Scientist: The target is a Rhizobium protein annotated as propeptide PepSY and peptidase M4, possibly just one domain of it.

Target: MMIAGSTLTLLLMVAAHSPASADADNRPRHEQDMERQRIRDDVERGVTKSLATLRQIVLARVAGQIVSTKPDREDDRLIYEFRILRDDNRMIEVEVDAASGDILEIENE

Starting binder, a nanobody numbered sequentially along its chain: QVQLVESGGGLVQAGGSLRLSCAASGFTVSRGSIAWYRQAPGKEREWVAAIIHDGGSTKYADSVKGRFTISRDNAKNTVYLQMNSLKPEDTAVYYCYVNLEGRYWGQGTQVTVSA

Predicted complex (target, then binder):
Amino acid sequence: MMIAGSTLTLLLMVAAHSPASADADNRPRHEQDMERQRIRDDVERGVTKSLATLRQIVLARVAGQIVSTKPDREDDRLIYEFRILRDDNRMIEVEVDAASGDILEIENE
Amino acid sequence: QVQLVESGGGLVQAGGSLRLSCAASGFTVSRGSIAWYRQAPGKEREWVAAIIHDGGSTKYADSVKGRFTISRDNAKNTVYLQMNSLKPEDTAVYYCYVNLEGRYWGQGTQVTVSA
Repeated sequence: MMIAGSTLTLLLMVAAHSPASADADNRPRHEQDMERQRIRDDVERGVTKSLATLRQIVLARVAGQIVSTKPDREDDRLIYEFRILRDDNRMIEVEVDAASGDILEIENE
Repeated sequence: QVQLVESGGGLVQAGGSLRLSCAASGFTVSRGSIAWYRQAPGKEREWVAAIIHDGGSTKYADSVKGRFTISRDNAKNTVYLQMNSLKPEDTAVYYCYVNLEGRYWGQGTQVTVSA
């Protein structure tokens, strides 16, 4: 199905206002599909830990419920950003290195 | 259903040692990442150590690194926290914790370290 192309151009120019938002994945679908395949391949080769393992590392460190998971690639290093809702309704953001399982940052939102 | 039961707490002099146990039922400890937390009076519960289901890698809070060791005995379905070189600041109720299909806490075991 076709997309109304003339209006989309203006919306794309506004999307670059938040450098801290790991939720803003504006890449074309093709690039997103390639990244997902790379992530799967790296787990199969043992280059990175599985998402299941990374979730358990995070949930052992921060008691709560994961409400979002976002992969992010920085200089070829895969980082996962987890958002965890605690029982006291505080939202905690945790960044984890996918290769090592090291927690890089824990941040109140 | 998942249950965690802590034991091994007590009164010990500074510099001494204690070994805490977390007996698990309702799941196999090698399938879960199990953590120890502690809570001193008037303070929030704080994370101490974890053993991860990925073959048993371990992680520690900076305040306990080099003094505490978390380990797992799969045959007994039990996780341990060996606490050496104890300080009065380690005085707290120690809790075992796992998140699998829900969040589960043990009842806690009191550790008191006298000066």

What is the site like?

Colleague: It centres on a target helix bearing Thr53, Gln56, Ile57, Leu59, Ala60 and Arg61. Around it lie loop residues, including Lys49, Ala63, Gly64, Gly101 and Asp102, and strand residues such as Arg90. Every structure and binding effect here is computed, not measured.

Scientist: Take S33E, I52F and R103E together. The binder's Ser33 hydrogen-bonds to target Gln56, its Ile52 rests on target Ile57, and its Arg103 lies against target Gly64 and pairs with Asp87.

Colleague: Predicted affinity is far lower, and no reliable pose emerges. Glutamate could repel target Asp87, but any of the substitutions may be responsible.

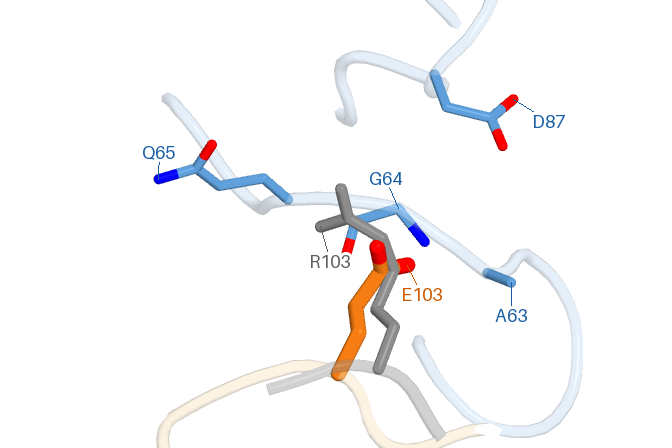
R103E is shown near target Ala63, Gly64 and Asp87, with the old side chain gray, the new one orange and target residues blue. Only one of the repeated predictions is pictured each time, with dashes for its possible hydrogen bonds; the discussion ignores those that don't recur across predictions.

Scientist: What about N99R? In CDR3, Asn99 contacts target Leu59 and hydrogen-bonds to the Gly64 backbone.

Colleague: It scores far below the starting design, still the incumbent, with no credible placement. Arginine is probably too long for a spot where a short amide meets the target's backbone.

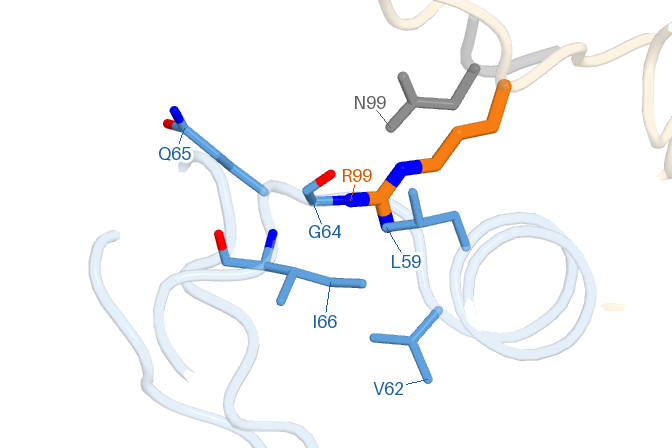
N99R is laid onto the earlier pose, near target Leu59 and Gly64.

Scientist: And S33T, H53E and R103I? Binder Ser33 bonds to target Gln56, His53 leans on target Thr53 and Gln56, and Arg103 has that salt bridge to target Asp87.

Colleague: This mutant is predicted to bind more tightly and becomes the incumbent. Its Thr33 keeps the bonds and also reaches target Ala60, Glu53 adds a hydrogen bond to target Thr53, and Ile103 gives up the salt bridge. Binder Tyr97 gains contacts with target Leu59 and Ala60, while Ala35 eases off Ala60. A closer fit along the helix may explain the gain, though no single substitution can be credited.

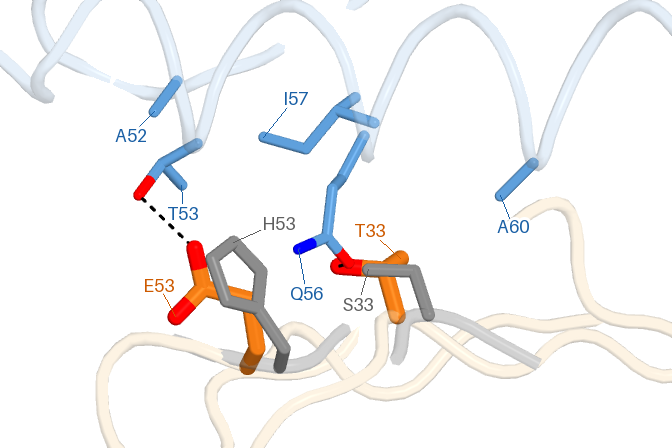
S33T and H53E are shown beside target Thr53, Gln56 and Ala60.

Scientist: How do G32E, S57Y and Y97L fare? Binder Gly32 and Ser57 only graze target Gln56 and Lys49, respectively. Tyr97 covers target Leu59, Ala60 and Ala63 and hydrogen-bonds to the Leu59 backbone.

Colleague: Far below the incumbent, without a dependable pose. Losing the tyrosine's ring and hydroxyl is a plausible cause, but it isn't isolated.

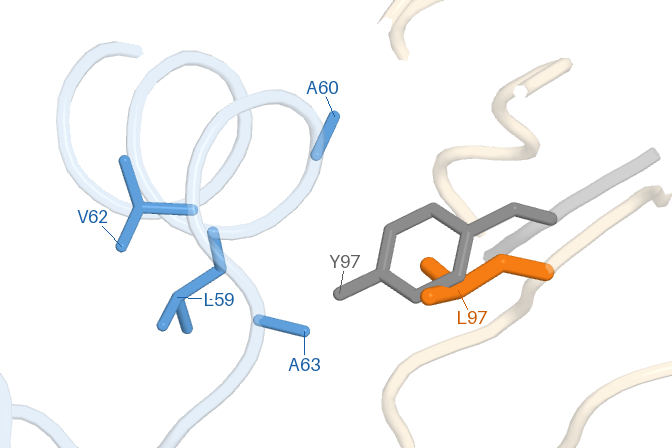
Y97L is shown near target Leu59, Ala60 and Ala63.

Scientist: Suppose we take G32N alone, at that glycine skimming target Gln56.

Colleague: Predicted affinity is essentially unchanged, so the incumbent stays. Asparagine also just brushes Gln56, apparently fitting without adding anything.

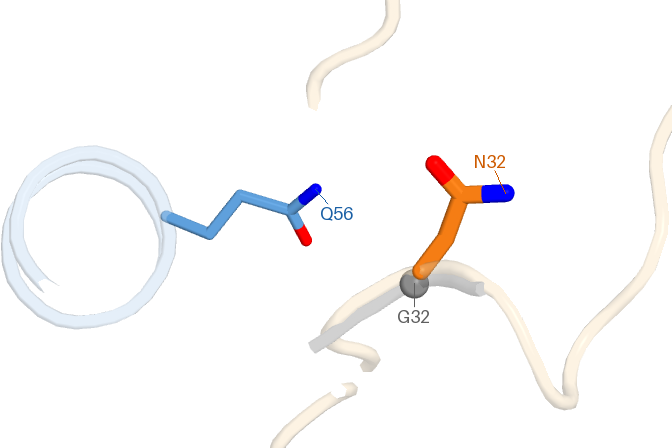
G32N is shown beside target Gln56.

Scientist: Then R31L, T33N and S57A? The backbones of binder Arg31 and Thr33 bond to target Gln56, as does the Thr33 side chain, and Ser57 is marginal to target Lys49.

Colleague: They are predicted to weaken binding greatly, leaving the pose uncertain. Disturbing the bonds around Gln56 could account for that.

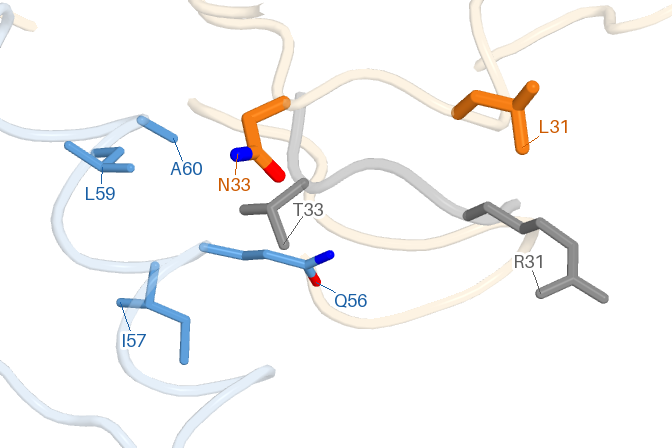
T33N and R31L are shown near target Gln56, Ile57 and Ala60.

Scientist: What does A35R do? Binder Ala35 now makes only light contact with target Ala60.

Colleague: Predicted affinity is much lower, and the binder finds no convincing position. Light contact need not mean spare room: a long side chain would probably run into the helix.

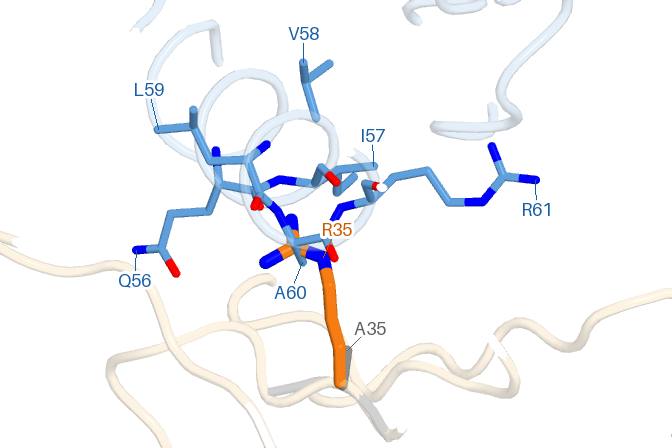
A35R is laid onto the earlier pose, beside target Gln56 through Arg61.

Scientist: Consider G32N with Y97F and N99H. Binder Gly32 is at the edge of target Gln56, while Tyr97 and Asn99 bond to the target backbone at Leu59 and Gly64.

Colleague: The mutant scores far below the incumbent. Its Phe97 and His99 retain their packing, but both backbone hydrogen bonds vanish. Since G32N alone is neutral, those lost bonds are the likelier cause.

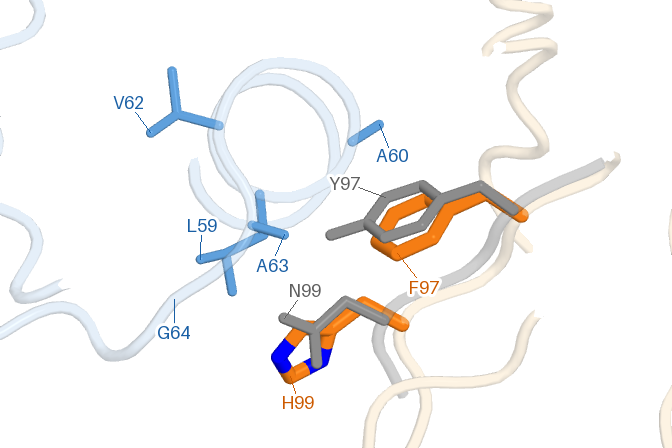
Y97F and N99H are shown near target Leu59, Ala60, Ala63 and Gly64.

Scientist: And Y97F with R31H and I52F? The original binder residues meet target Leu59, Ala60 and Ala63 from position 97, Gln56 from 31, and Ile57 from 52.

Colleague: It is predicted to bind far more weakly, with no trustworthy pose. The missing hydroxyl or extra bulk against target Ile57 might contribute, but I can't separate them.

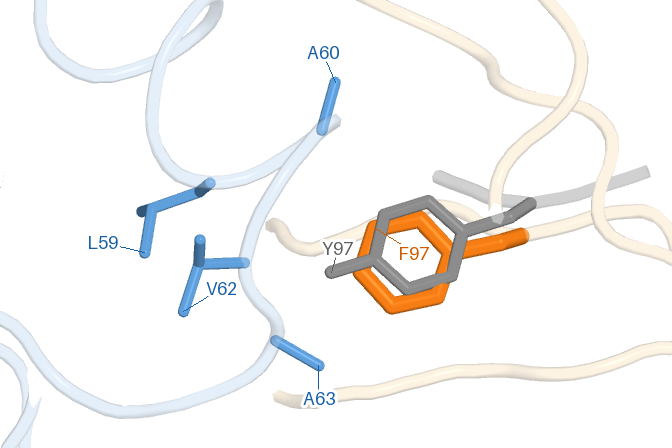
Y97F is shown near target Leu59, Ala60 and Ala63.

Scientist: What of Y97N, N99T and L100A? Binder Tyr97 and Asn99 both press on target Leu59 and bond to the target's backbone, and Leu100 grazes target Gln56.

Colleague: Predicted affinity falls far below the incumbent's, and the placement is unresolved. The new polar side chains may simply be too short to make those bonds.

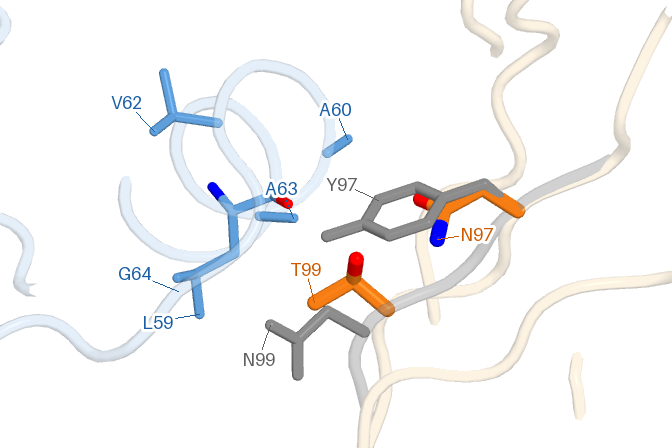
Y97N and N99T are laid onto the earlier pose, near target Leu59, Ala63 and Gly64.

Scientist: How about K59Q? In CDR2, Lys59 forms a salt bridge with target Asp102 and a hydrogen bond to the Ser100 backbone.

Colleague: It is predicted to strengthen binding, and this mutant becomes the incumbent. Glutamine trades both contacts for a hydrogen bond to the backbone of target Gly101. A neutral amide may suit this loop, as exposed salt bridges often contribute little, though the contacts alone don't explain the gain.

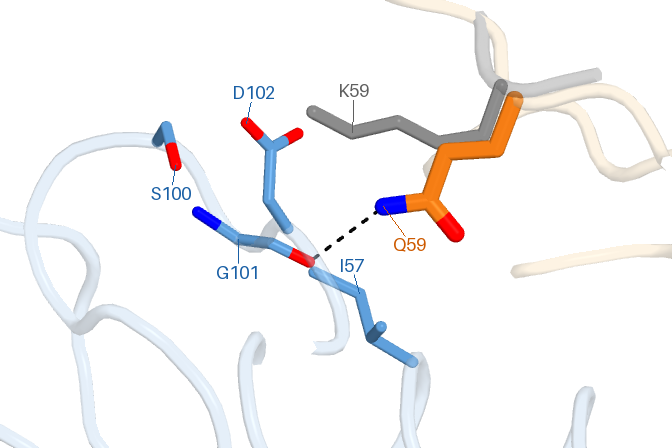
K59Q is shown beside target Ser100, Gly101 and Asp102.

Scientist: And I52L, where the binder's isoleucine sits on target Ile57?

Colleague: Predicted affinity is lower. Leucine still reaches Ile57, but neighbouring binder Glu53 loses its packing on target Thr53. The isoleucine's shape seems to help seat CDR2.

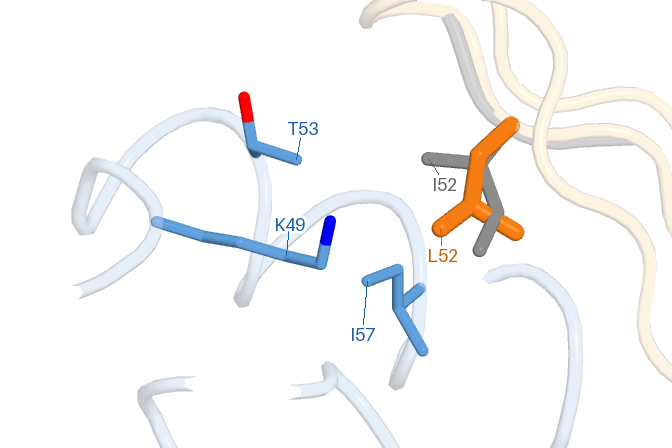
I52L is shown near target Lys49, Thr53 and Ile57.

Scientist: Take D54Y, S57G and Y97F. Binder Asp54 pairs with target Lys49 and touches Thr53, Ser57 brushes that lysine, and Tyr97 bonds to the target's Leu59 backbone.

Colleague: Together they score far below the incumbent. The pose shifts, binder Tyr54 and Gly57 make no lasting contact, and Phe97 leaves target Leu59. The CDR1 backbone bonds to target Gln56 also go. Removing polar anchors on both sides probably lets the binder slide.

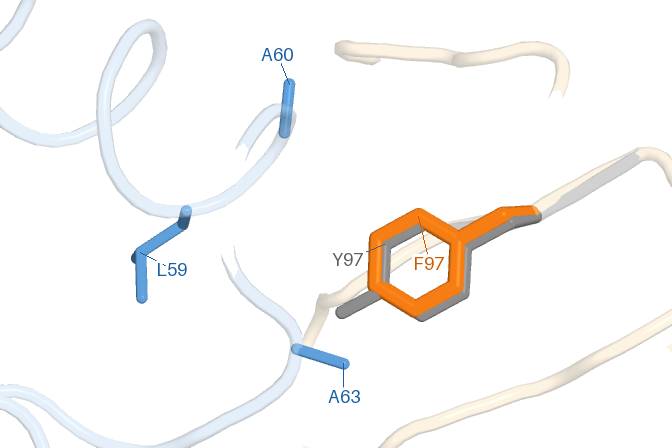
Y97F is shown with the old binder laid onto the new pose, near target Leu59, Ala60 and Ala63.

Scientist: What happens with R31S, D54Y and N99Y? Binder Arg31 bonds through its backbone to target Gln56, Asp54 pairs with target Lys49, and Asn99 bonds to target Gly64.

Colleague: The mutant is predicted to bind much more weakly. All three interactions disappear, as does binder Thr33's side-chain bond to target Gln56. Its Tyr99 still touches target Leu59, suggesting that packing cannot make up for the lost polar contacts.

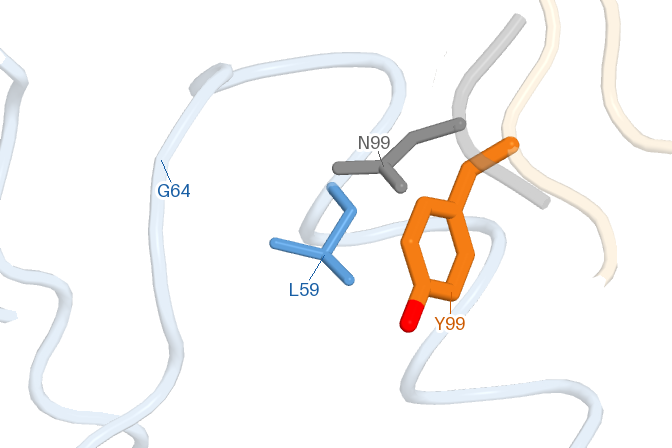
N99Y is shown near target Leu59 and Gly64.

Scientist: And L100Y? Binder Leu100 hardly reaches target Gln56.

Colleague: It scores below the incumbent. Tyrosine gets no better hold, while binder Thr33 loses a hydrogen bond to Gln56 and Glu53 stops packing against it. The larger ring may unsettle that target side chain.

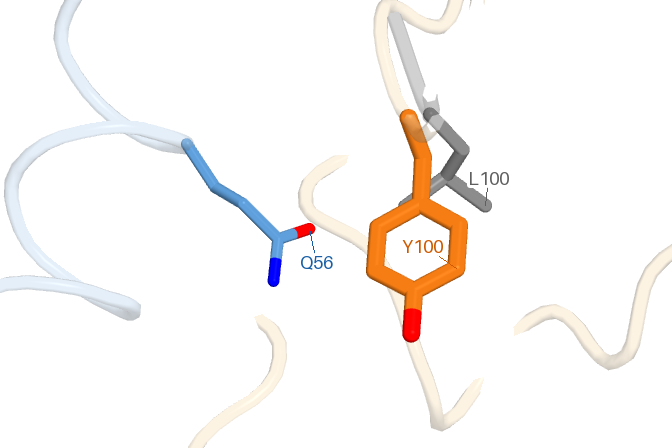
L100Y is shown beside target Gln56.

Scientist: What about T33G, A35W and N99M? Binder Thr33 holds target Gln56, Ala35 lies near target Ala60, and Asn99 meets target Leu59 and Gly64.

Colleague: Predicted affinity is far lower, with no well-defined pose. Glycine and methionine remove hydrogen-bonding groups, and tryptophan may crowd the helix, so each is a suspect.

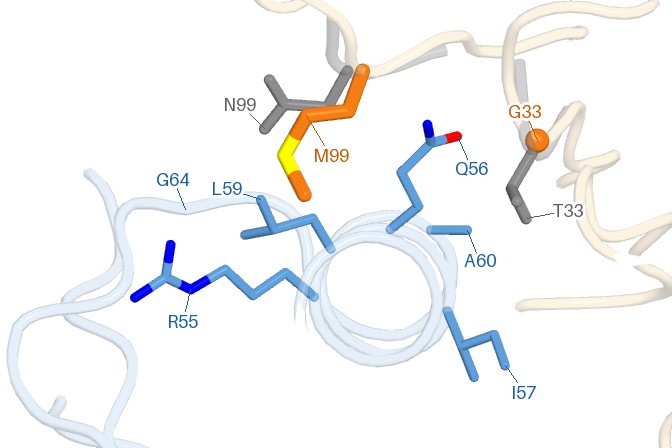
N99M and T33G are laid onto the earlier pose, near target Gln56, Leu59 and Gly64.

Scientist: And Y97R, replacing the binder ring that spans target Leu59, Ala60 and Ala63?

Colleague: That alone is predicted to weaken binding sharply, and no believable pose results. A flexible, charged side chain probably suits this nonpolar patch poorly and cannot reproduce the hydroxyl's placement.

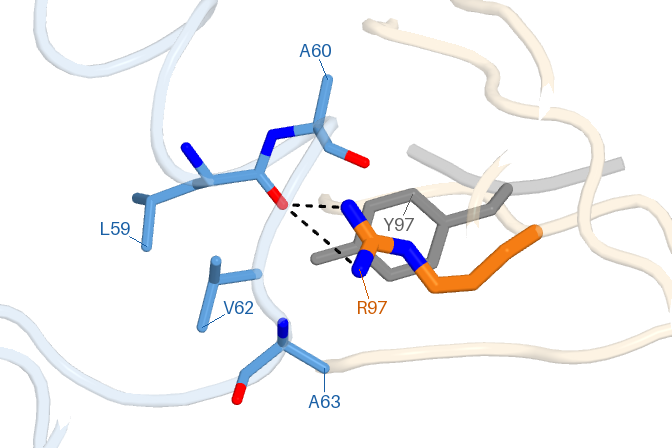
Y97R is shown near target Leu59, Ala60 and Ala63.

Scientist: Which design comes out best overall?

Colleague: The one carrying S33T, H53E, K59Q and R103I. It scores far above the start, although its predicted interface is only moderately confident.

Final design: QVQLVESGGGLVQAGGSLRLSCAASGFTVSRGTIAWYRQAPGKEREWVAAIIEDGGSTQYADSVKGRFTISRDNAKNTVYLQMNSLKPEDTAVYYCYVNLEGIYWGQGTQVTVSA

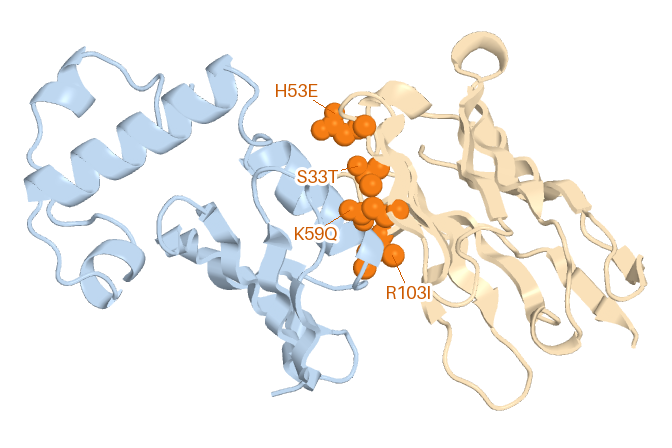
The final complex has the target in pale blue, the binder in pale orange and the side chains that differ from the start as orange spheres.

Scientist: So what does this target want from a binder?

Colleague: The predictions favor a close fit along the helix, secured by hydrogen bonds, many to the target's backbone. In CDR3, that means Tyr97, with ring and hydroxyl on target Leu59, and a short amide, Asn99, for target Gly64. Every mutant changing either scores far lower, though most carry other substitutions.

Target Gln56 is held by the binder's Arg31 backbone and small, polar Thr33. In CDR2, the predictions favor Ile52 against target Ile57, Asp54 opposite target Lys49, and neutral Gln59 at target Gly101. Binder Glu53 and Ile103 belong to the best design, but their separate worth is unknown. So is that of framework Tyr37, Trp47 and Glu44, which meet target Ala60, Arg61 and Arg90.

The predictions argue against arginine at binder positions 35, 97 or 99, leucine at 52, tyrosine at 100, and generally trading a well-placed hydrogen bond for bulk.